# Varying an antibody Fv against the MGS-like domain of carbamoyl phosphate synthase

The target is the MGS-like domain of the carbamoyl phosphate synthase large chain from Nostoc sp. The site spans two helices rich in charged side chains, along with the neighbouring loops and part of a strand.

Target sequence: ERLPLTGTVFVSMSDRDKSAAVPVVREFIDLGFKVMATFGTRRVLLENGLNVELVLKLHEGRPHVIDAIKNQKIQLIINTPSGEEAQTDARLIRRTGLAYKIPIITTIAGAKATVAAIRSMQNTTLDVKTIQEYCPNF

Starting Fv: VH: QVQLVQSGAEVKKPGASVKVSCKAFGYSFTNSLFHWVRQAPGQGLEWVGWIDFVEGRTKYAQKFQGRVTMTRDTSISTAYMELSRLRSDDTAVYYCARQGVNYWGSGLAVWGQGTMVTVSS VL: DIQMTQSPSSVSASVGDRVTIACRASQDIRIYLNWYQQRPGKAPQLLIYAATRLQSGVPSRFSGSGSGTDFTLTINSLQPEDFATYYCQQAWSGVTTFGGGTKLEIK

Predicted structure:
Amino acid sequence: ERLPLTGTVFVSMSDRDKSAAVPVVREFIDLGFKVMATFGTRRVLLENGLNVELVLKLHEGRPHVIDAIKNQKIQLIINTPSGEEAQTDARLIRRTGLAYKIPIITTIAGAKATVAAIRSMQNTTLDVKTIQEYCPNF
Amino acid sequence: QVQLVQSGAEVKKPGASVKVSCKAFGYSFTNSLFHWVRQAPGQGLEWVGWIDFVEGRTKYAQKFQGRVTMTRDTSISTAYMELSRLRSDDTAVYYCARQGVNYWGSGLAVWGQGTMVTVSS
Amino acid sequence: DIQMTQSPSSVSASVGDRVTIACRASQDIRIYLNWYQQRPGKAPQLLIYAATRLQSGVPSRFSGSGSGTDFTLTINSLQPEDFATYYCQQAWSGVTTFGGGTKLEIK
Repeated sequence: ERLPLTGTVFVSMSDRDKSAAVPVVREFIDLGFKVMATFGTRRVLLENGLNVELVLKLHEGRPHVIDAIKNQKIQLIINTPSGEEAQTDARLIRRTGLAYKIPIITTIAGAKATVAAIRSMQNTTLDVKTIQEYCPNF
Repeated sequence: QVQLVQSGAEVKKPGASVKVSCKAFGYSFTNSLFHWVRQAPGQGLEWVGWIDFVEGRTKYAQKFQGRVTMTRDTSISTAYMELSRLRSDDTAVYYCARQGVNYWGSGLAVWGQGTMVTVSS
Repeated sequence: DIQMTQSPSSVSASVGDRVTIACRASQDIRIYLNWYQQRPGKAPQLLIYAATRLQSGVPSRFSGSGSGTDFTLTINSLQPEDFATYYCQQAWSGVTTFGGGTKLEIK
């Protein structure tokens, strides 16, 4: 799937990955993305000064992450579940994301590579726009 | 559009407690982070702490640990700050201010009018 | 805690002058620095966020610059309403801190 240049990133991490997610989330925010996170991930981000939007898991109420995916509010999914998190919710999030053709990243290393790729793509798109603005009839 | 209205001025004796309220209008309480900042007469701004409206989680400046308690009532969109064992150097204007979401570095764009708390014998 | 040091503590200037106020963080905070103006008897008002971005409604004579540990607020062509106290604030960590303030007085 093509990586988004803008939009909202959903982030839900295993406990072991949560602290390593902080710099990645900061970079997405620096690139202009909005971020949504589930309760546990949001708590870690908040403790590190990142006030991101809460999105609920299925059993926590509505609207929840599946609603957000179906309503096309999410353009990128970063989900690194562990055996100690609700695997049923993680599986449904991935299935729904795939059905709606949303890119899904499942490792911290993948998330780091993804934000670097998006940064490069934003710079390339800006260069093309600048040429077109200078030479509108070319 | 978003407005924060604080409770009125308070005069307290040393050793007492004070509870200041901050009611929010024109916003969703979801994802709101409310800061408390005080300013002693003629002095600068001093951060006291914040409360997360979503879960009621708090973070306090170390200077206030053990004396400050922040709470919220989501049904009336109100945040509270209670400061106990008051001393004369707690005399200050206490402000609440709101931080929005997805805007790390977006600052505290909405402030209450301030609540003067005077601690004197 | 991240310490924020402002300089100068006060400055006297005339209408029309250009004024620069400095803020230094005790560690790298990248661009997560905000500037506030406080007029006497009023609550602070956000001027600049993310080091360089003007808050809505703030006149263009205000600008912010810097990253990392050293930051500057610049006011071009001072107006009478600009005589106030200015504060920086780091927004890098979950324990935010303010600088000591800079009082801008009319000469």

All structures and binding outcomes here come from computation, not from experiment. Numbering is sequential along each chain, and binder residues are marked VH or VL.

At the start, VH Asp52, Glu55 and Lys59 form salt bridges with target Arg42, Arg43 and Glu47, respectively, on one helix, where VH Leu33 also covers target Leu46. The backbone of VH Gly100 and Asn102 hydrogen-bonds to target Asn51 in the following loop. On the other helix, VL Arg30 and Tyr32 engage target Asp30, and VL Trp92 lies against target Arg26. Each variant is made from, and compared with, the best design so far, called the working design.

## Variant 1: VH R57L + VL W92Y

Our model estimates that VH R57L + VL W92Y boosts binding. VH Leu57 keeps contact with target Arg43 without placing a positive charge beside it. VL Tyr92 still rests on target Arg26, though a backbone hydrogen bond is lost, and VL Arg30 now touches that arginine too. Relief of charge repulsion may contribute, but neither substitution is tested alone. Both enter the working design.

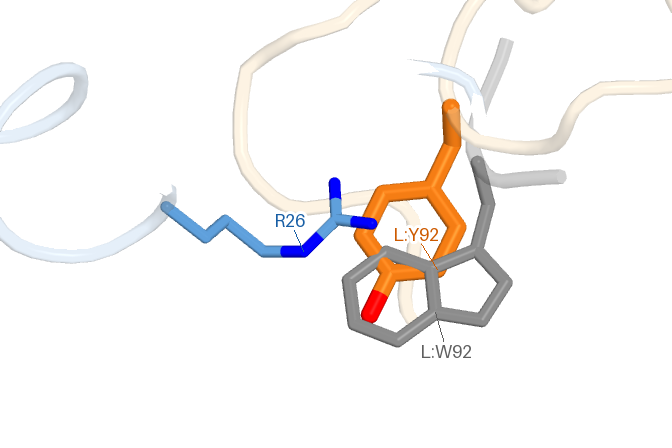
VL W92Y beside target Arg26, with the old side chain gray, the new one orange and the target blue. Only one of the repeated predictions is pictured each time, with dashes for its possible hydrogen bonds; the text follows the consensus of the predictions, so the two can differ.

## Variant 2: VL Y92W + VL G94Y

Following VL Y92W + VL G94Y, the complex shows greatly impaired predicted binding. VL Trp92 recovers its backbone hydrogen bond to target Arg26, while VL Arg30 loses contact there. VL Tyr94 presses against target Glu47 and Asn48, which glycine only grazes. A large ring may fit poorly at this helix end, although the contacts do not account for so large a loss. Neither substitution is kept.

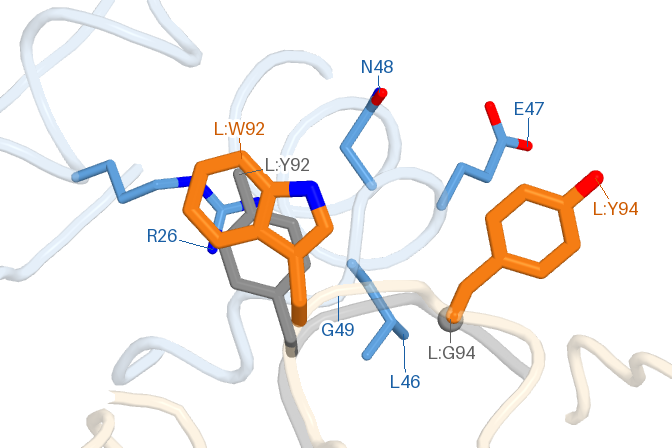
VL Y92W + VL G94Y with target Arg26, Glu47 and Asn48.

## Variant 3: VH N31W + VH L57Y + VH Y103F

Under VH N31W + VH L57Y + VH Y103F, predicted affinity moves downward. VH Trp31 turns a marginal contact into packing against target Glu53 and Leu54, with a backbone hydrogen bond to target Asn51. VH Tyr57 and Phe103 keep their respective target partners, Arg43 and Ile29. These contacts leave the decline unexplained, and the working design stands.

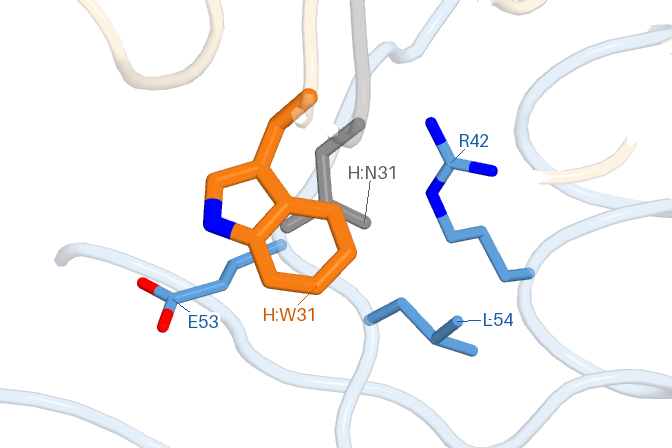
VH N31W near target Arg42, Glu53 and Leu54.

## Variant 4: VH V54L + VH Q99S + VH W104Y

The VH V54L + VH Q99S + VH W104Y variant shows essentially unchanged binding in the model. VH Leu54 retains target Leu54 but loses target Phe39. VH Ser99, like glutamine, hardly reaches target Asn51, and VH Tyr104 replaces tryptophan against target Gly32. The interface appears to tolerate these exchanges, but none is adopted.

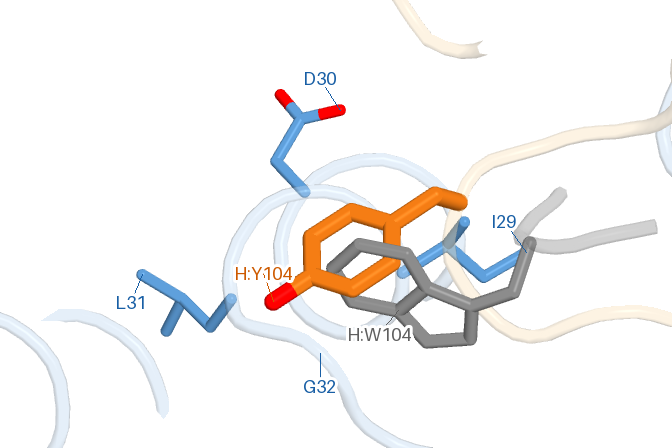
VH W104Y near target Ile29 to Gly32, with the old binder laid onto the new pose.

## Variant 5: VH N102P + VH Y103H + VL G94L

Our model estimates that VH N102P + VH Y103H + VL G94L diminishes binding. VH Pro102 lies along target Asn51 to Glu53 but loses asparagine's hydrogen bonds to the backbone of target Val35 and Asn51. The bond from VH Gly100 to target Asn51 also disappears. VH His103 shifts from target Ile29 to Gly32 and Lys34, and VL Leu94 meets target Glu47 and Gly49. Proline has no backbone NH, so disrupted backbone pairing is a plausible cause. The variant is set aside.

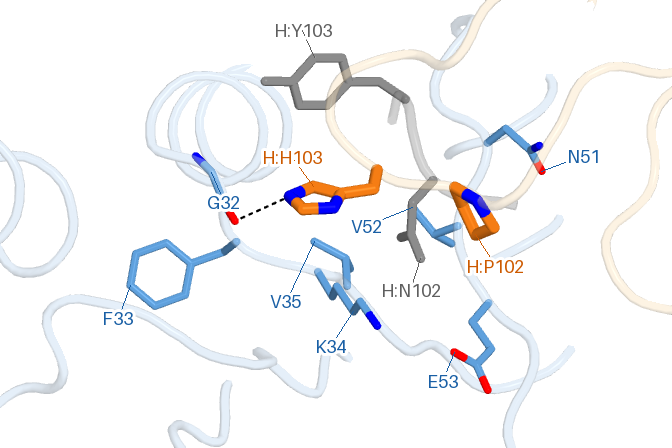
VH N102P + VH Y103H with target Gly32 to Val35 and Asn51 to Glu53.

## Variant 6: VH G100Y + VH Y103H + VL R30G

Following VH G100Y + VH Y103H + VL R30G, modelled binding is severely impaired. The Fv cannot be placed reliably, so only the old contacts offer clues. VL Gly30 cannot make arginine's salt bridge to target Asp30, VH Tyr100 adds bulk where the backbone bonds to target Asn51, and VH His103 replaces a ring resting on target Ile29. Any of these could matter, and all are discarded.

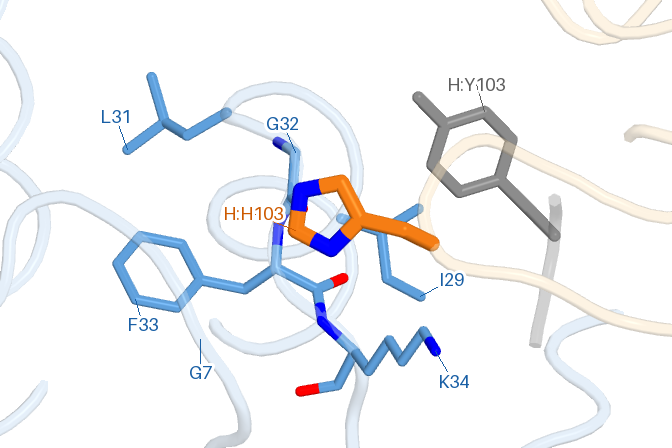
VH Y103H near target Ile29, Gly32 and Lys34, with the variant laid onto the earlier design's pose.

## Variant 7: VH Q99Y + VH N102G + VL Y32A

Under VH Q99Y + VH N102G + VL Y32A, computed affinity moves sharply downward. VH Tyr99 gains packing against target Asn51, but VH Gly100 and Gly102 make no hydrogen bond to it, and the latter also gives up target Lys34 and Val35. VL Ala32 loses tyrosine's contact with target Arg26 and hydrogen bond to target Asp30. Losses in both chains probably outweigh the new packing. The working design is retained.

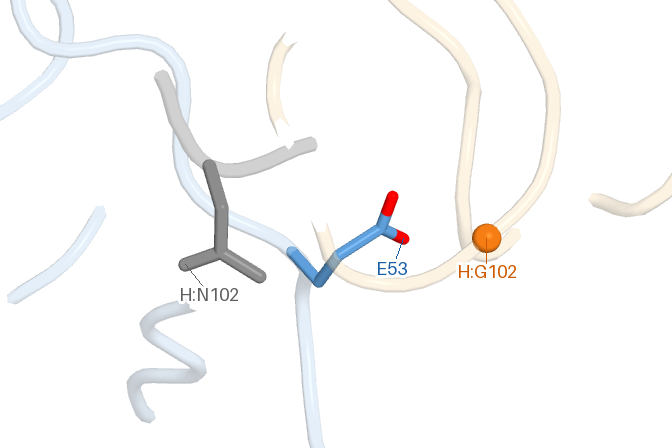
VH N102G near target Glu53, with the old binder laid onto the new pose.

## Variant 8: VH L33Y + VH E55Y

The VH L33Y + VH E55Y variant shows greatly reduced predicted binding, and no dependable arrangement of the complex emerges. In the working design, VH Leu33 sits against target Leu46 and Asn51, while VH Glu55 touches target Phe39 and pairs with target Arg43. Tyrosine may crowd the first position, and it removes the charge at the second. Neither substitution goes forward.

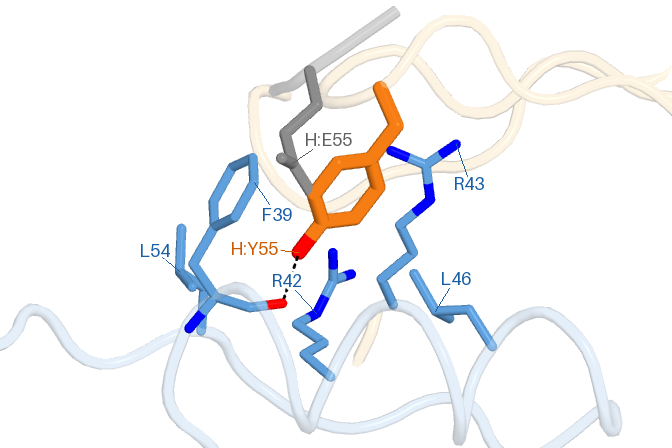
VH E55Y with target Phe39, Arg42 and Arg43.

## Variant 9: VH Y103I + VL R30W + VL Y92E

Our model estimates that VH Y103I + VL R30W + VL Y92E strongly diminishes binding. VH Ile103 leaves target Ile29, and VL Trp30 forfeits the salt bridge to target Asp30. VL Glu92 makes no lasting contact, although its charge complements target Arg26, on which tyrosine rests. Together the substitutions appear to loosen the hold on this helix, and they are dropped.

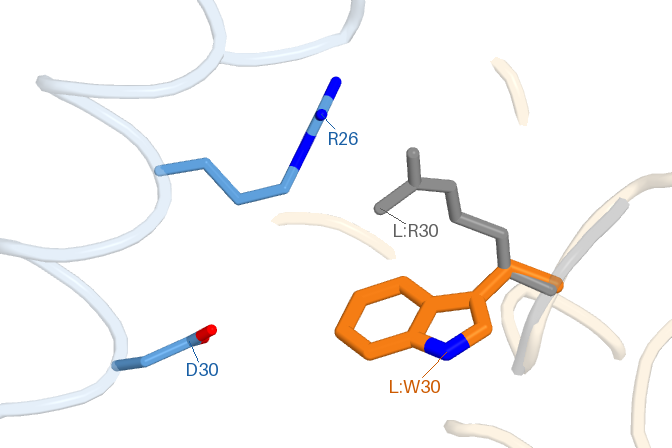
VL R30W near target Arg26 and Asp30, with the old binder laid onto the new pose.

## Variant 10: VH E55D + VH W104R + VL G94A

Following VH E55D + VH W104R + VL G94A, the complex shows improved predicted binding. VH Asp55 preserves the contact with target Phe39 and the salt bridge to target Arg43 on a shorter side chain. VH Arg104 trades packing at target Gly32 for a hydrogen bond to the backbone of target Asp30. Arginine may suit this spot because carbonyls near a helix's C-terminal end are often free to accept hydrogen bonds. VL Ala94 reaches target Glu47 with only an added methyl group. The gain belongs to the set, which joins the working design.

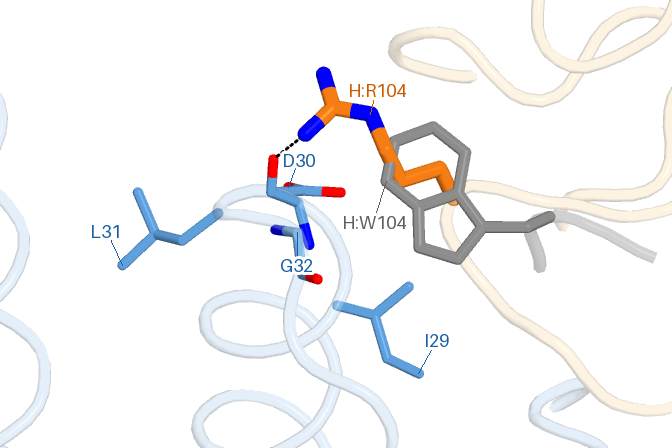
VH W104R near target Ile29 to Gly32, with the old binder laid onto the new pose.

## Variant 11: VH D52Q + VH Q99N

Under VH D52Q + VH Q99N, expected affinity moves downward. VH Gln52 replaces the salt bridge to target Arg42 with a hydrogen bond, whereas VH Asn99 stays at the fringe of target Asn51. Nearby, VH Asn31 and Leu57 lose packing against target Glu53 and Leu46, respectively. The missing charge is the likelier cause, though it is not isolated. The variant is not kept.

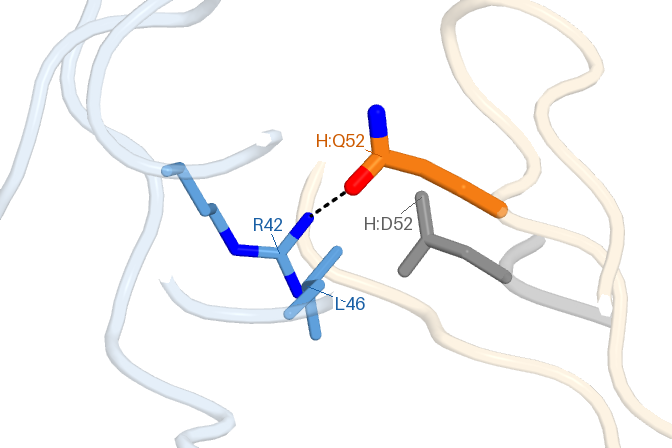
VH D52Q beside target Arg42 and Leu46.

## Variant 12: VL Y92D + VL S93D

The VL Y92D + VL S93D variant shows reduced binding in the model. VL Asp92 loses the ring's contact with target Arg26, and VL Asp93, like serine, only skims target Gly49. VL Arg30 also loses a salt bridge to target Glu27. As in variant 9, an acid fails to engage target Arg26, suggesting that this arginine prefers an aromatic surface. The working design stands.

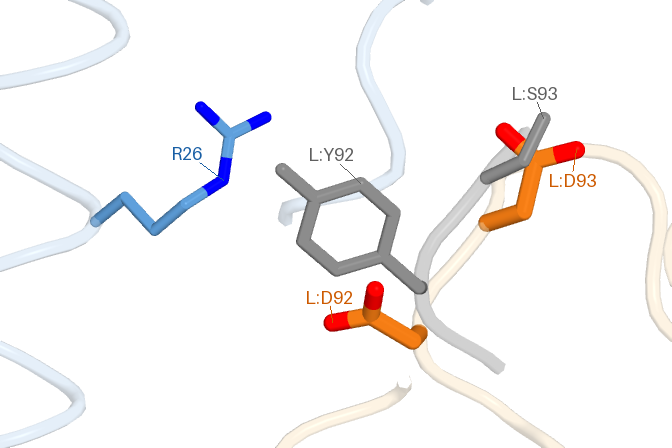
VL Y92D + VL S93D with target Arg26.

## Variant 13: VH D55S + VH K59R + VH Y103N

Our model estimates that VH D55S + VH K59R + VH Y103N does not appreciably change binding. VH Ser55 keeps target Phe39 but loses the salt bridge to target Arg43, while VH Arg59 gains a hydrogen bond to the backbone of target Glu47. VH Tyr103, by now lying along target Gly32 to Lys34, gives way to an asparagine that bonds to the target backbone at Val35 instead of Gly32. Gains may offset losses, and nothing is carried forward.

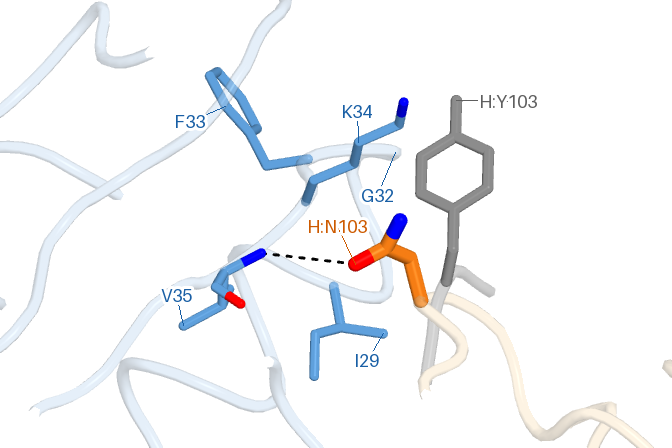
VH Y103N with target Ile29 and Gly32 to Val35.

## Variant 14: VH L57T + VH G100T + VH N102Y

Following VH L57T + VH G100T + VH N102Y, the complex shows impaired computed binding. VH Thr57 hydrogen-bonds to target Arg43 but gives up leucine's current packing against target Leu46 and Glu47. VH Thr100 retains its backbone bond to target Asn51, whereas VH Tyr102 loses the backbone pairing. That loss echoes variants 5 and 7 and may again contribute. The variant is set aside.

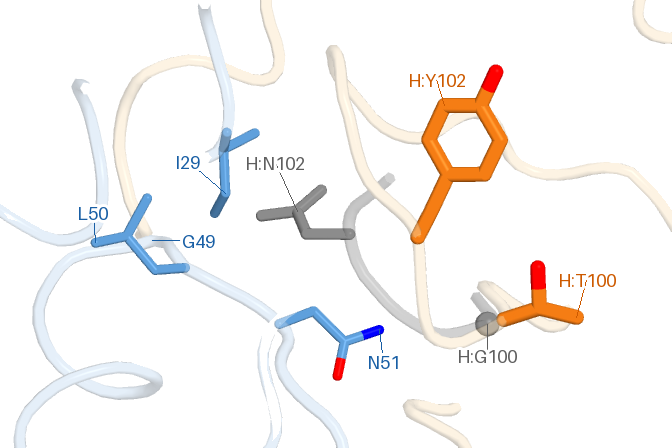
VH G100T + VH N102Y with target Ile29 and Gly49 to Asn51.

## Variant 15: VH N31W + VH K59R + VH N102L

Under VH N31W + VH K59R + VH N102L, predicted affinity hardly moves. VH Trp31 exchanges a hydrogen bond to target Leu54 for one to target Asn51, and VH Arg59 again bonds to the backbone of target Glu47. VH Leu102 touches target Ile29 and Leu50 while preserving the backbone pairing with target Asn51. This suggests that the pairing matters more than the asparagine side chain. The working design is unchanged.

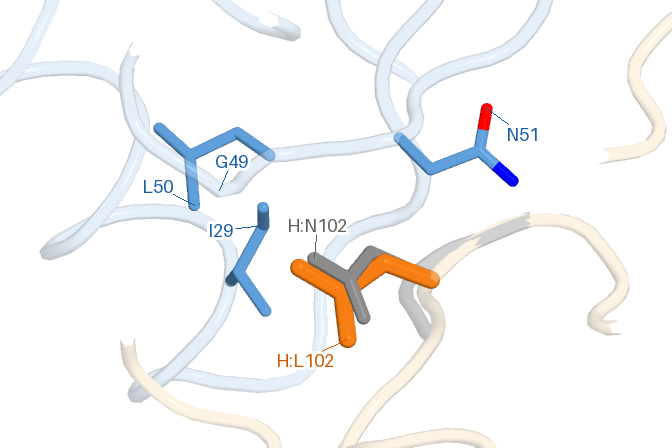
VH N102L with target Ile29, Leu50 and Asn51.

## Variant 16: VH L57R + VL Y32R + VL Y92W

The VH L57R + VL Y32R + VL Y92W variant shows about the same modelled binding. VH Arg57 forms a salt bridge with target Glu47 but sits near target Arg43. Likewise, VL Arg32 turns a hydrogen bond to target Asp30 into a salt bridge but lies beside target Arg26, where VL Trp92 maintains aromatic contact. Attraction and repulsion may roughly cancel. None of the substitutions is adopted.

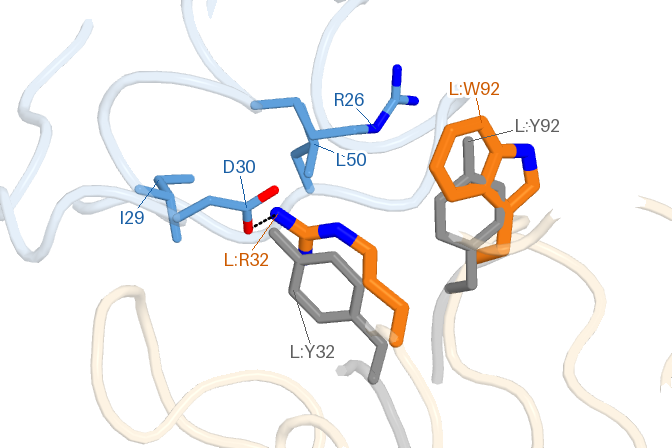
VL Y32R + VL Y92W with target Arg26, Ile29, Asp30 and Leu50.

## Variant 17: VH D55E + VL Y92W

Our model estimates that VH D55E + VL Y92W leaves binding much as it is. The longer VH Glu55 pairs with target Arg42 as well as Arg43, and VL Trp92 adds a backbone hydrogen bond to target Arg26, while VH Leu57 loses target Leu46. Either acid and either ring appear acceptable here, and the working design is retained.

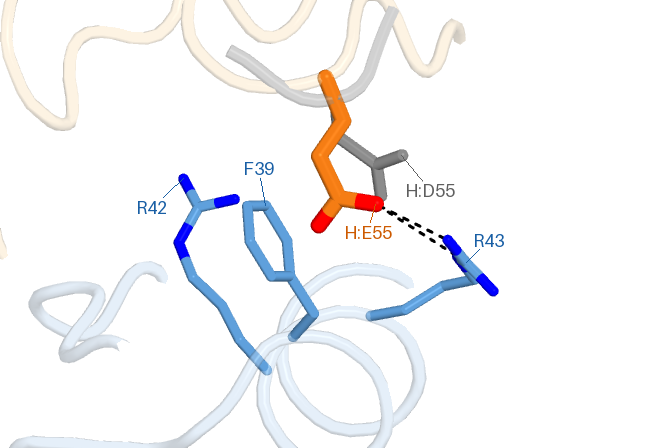
VH D55E with target Phe39, Arg42 and Arg43.

## The resulting design and what the target wants

The best design is variant 10, which carries VH E55D + VH R57L + VH W104R + VL W92Y + VL G94A relative to the start. It is predicted to bind better than the starting Fv, and its interface is modelled with moderate confidence.

Final Fv: VH: QVQLVQSGAEVKKPGASVKVSCKAFGYSFTNSLFHWVRQAPGQGLEWVGWIDFVDGLTKYAQKFQGRVTMTRDTSISTAYMELSRLRSDDTAVYYCARQGVNYRGSGLAVWGQGTMVTVSS VL: DIQMTQSPSSVSASVGDRVTIACRASQDIRIYLNWYQQRPGKAPQLLIYAATRLQSGVPSRFSGSGSGTDFTLTINSLQPEDFATYYCQQAYSAVTTFGGGTKLEIK

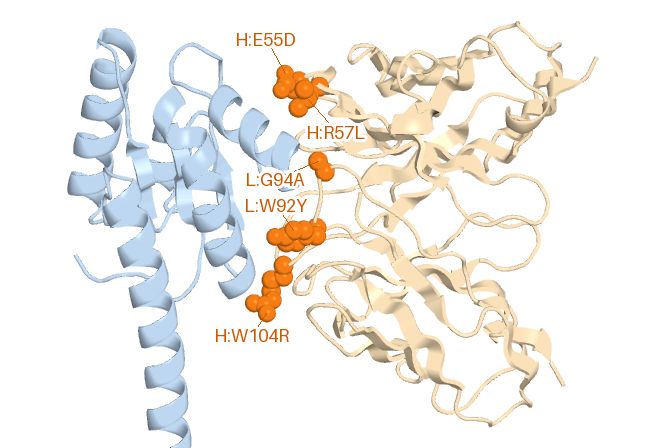
The final complex, with the target pale blue, the binder pale orange and side chains that differ from the start as orange spheres.

Because every variant combines substitutions, preferences at single positions remain inferences. Along the helix bearing target Arg42 and Arg43, the predictions favor aspartate at VH 52 and leucine at VH 33 and 57 around target Leu46. VH 55 takes either acid. Serine there, or arginine at VH 57, is tolerated alongside other changes.

At target Asn51, they favor a loop that keeps the backbone hydrogen bonds of VH 100 and 102, as glycine at the former does with asparagine or leucine at the latter. Around target Arg26 and Asp30, they favor arginine at VL 30, a hydrogen-bond donor such as tyrosine or arginine at VL 32, and tyrosine or tryptophan at VL 92. Arginine at VH 104 and alanine at VL 94 are favored as part of a set with VH Asp55.

The predictions argue against acids at VL 92, large side chains at VL 94, tyrosine at VH 33 or 100, neutralizing VH 52, and residues at VH 102 that break the backbone pairing. Extra contacts from a bulkier side chain do not by themselves promise better predicted binding.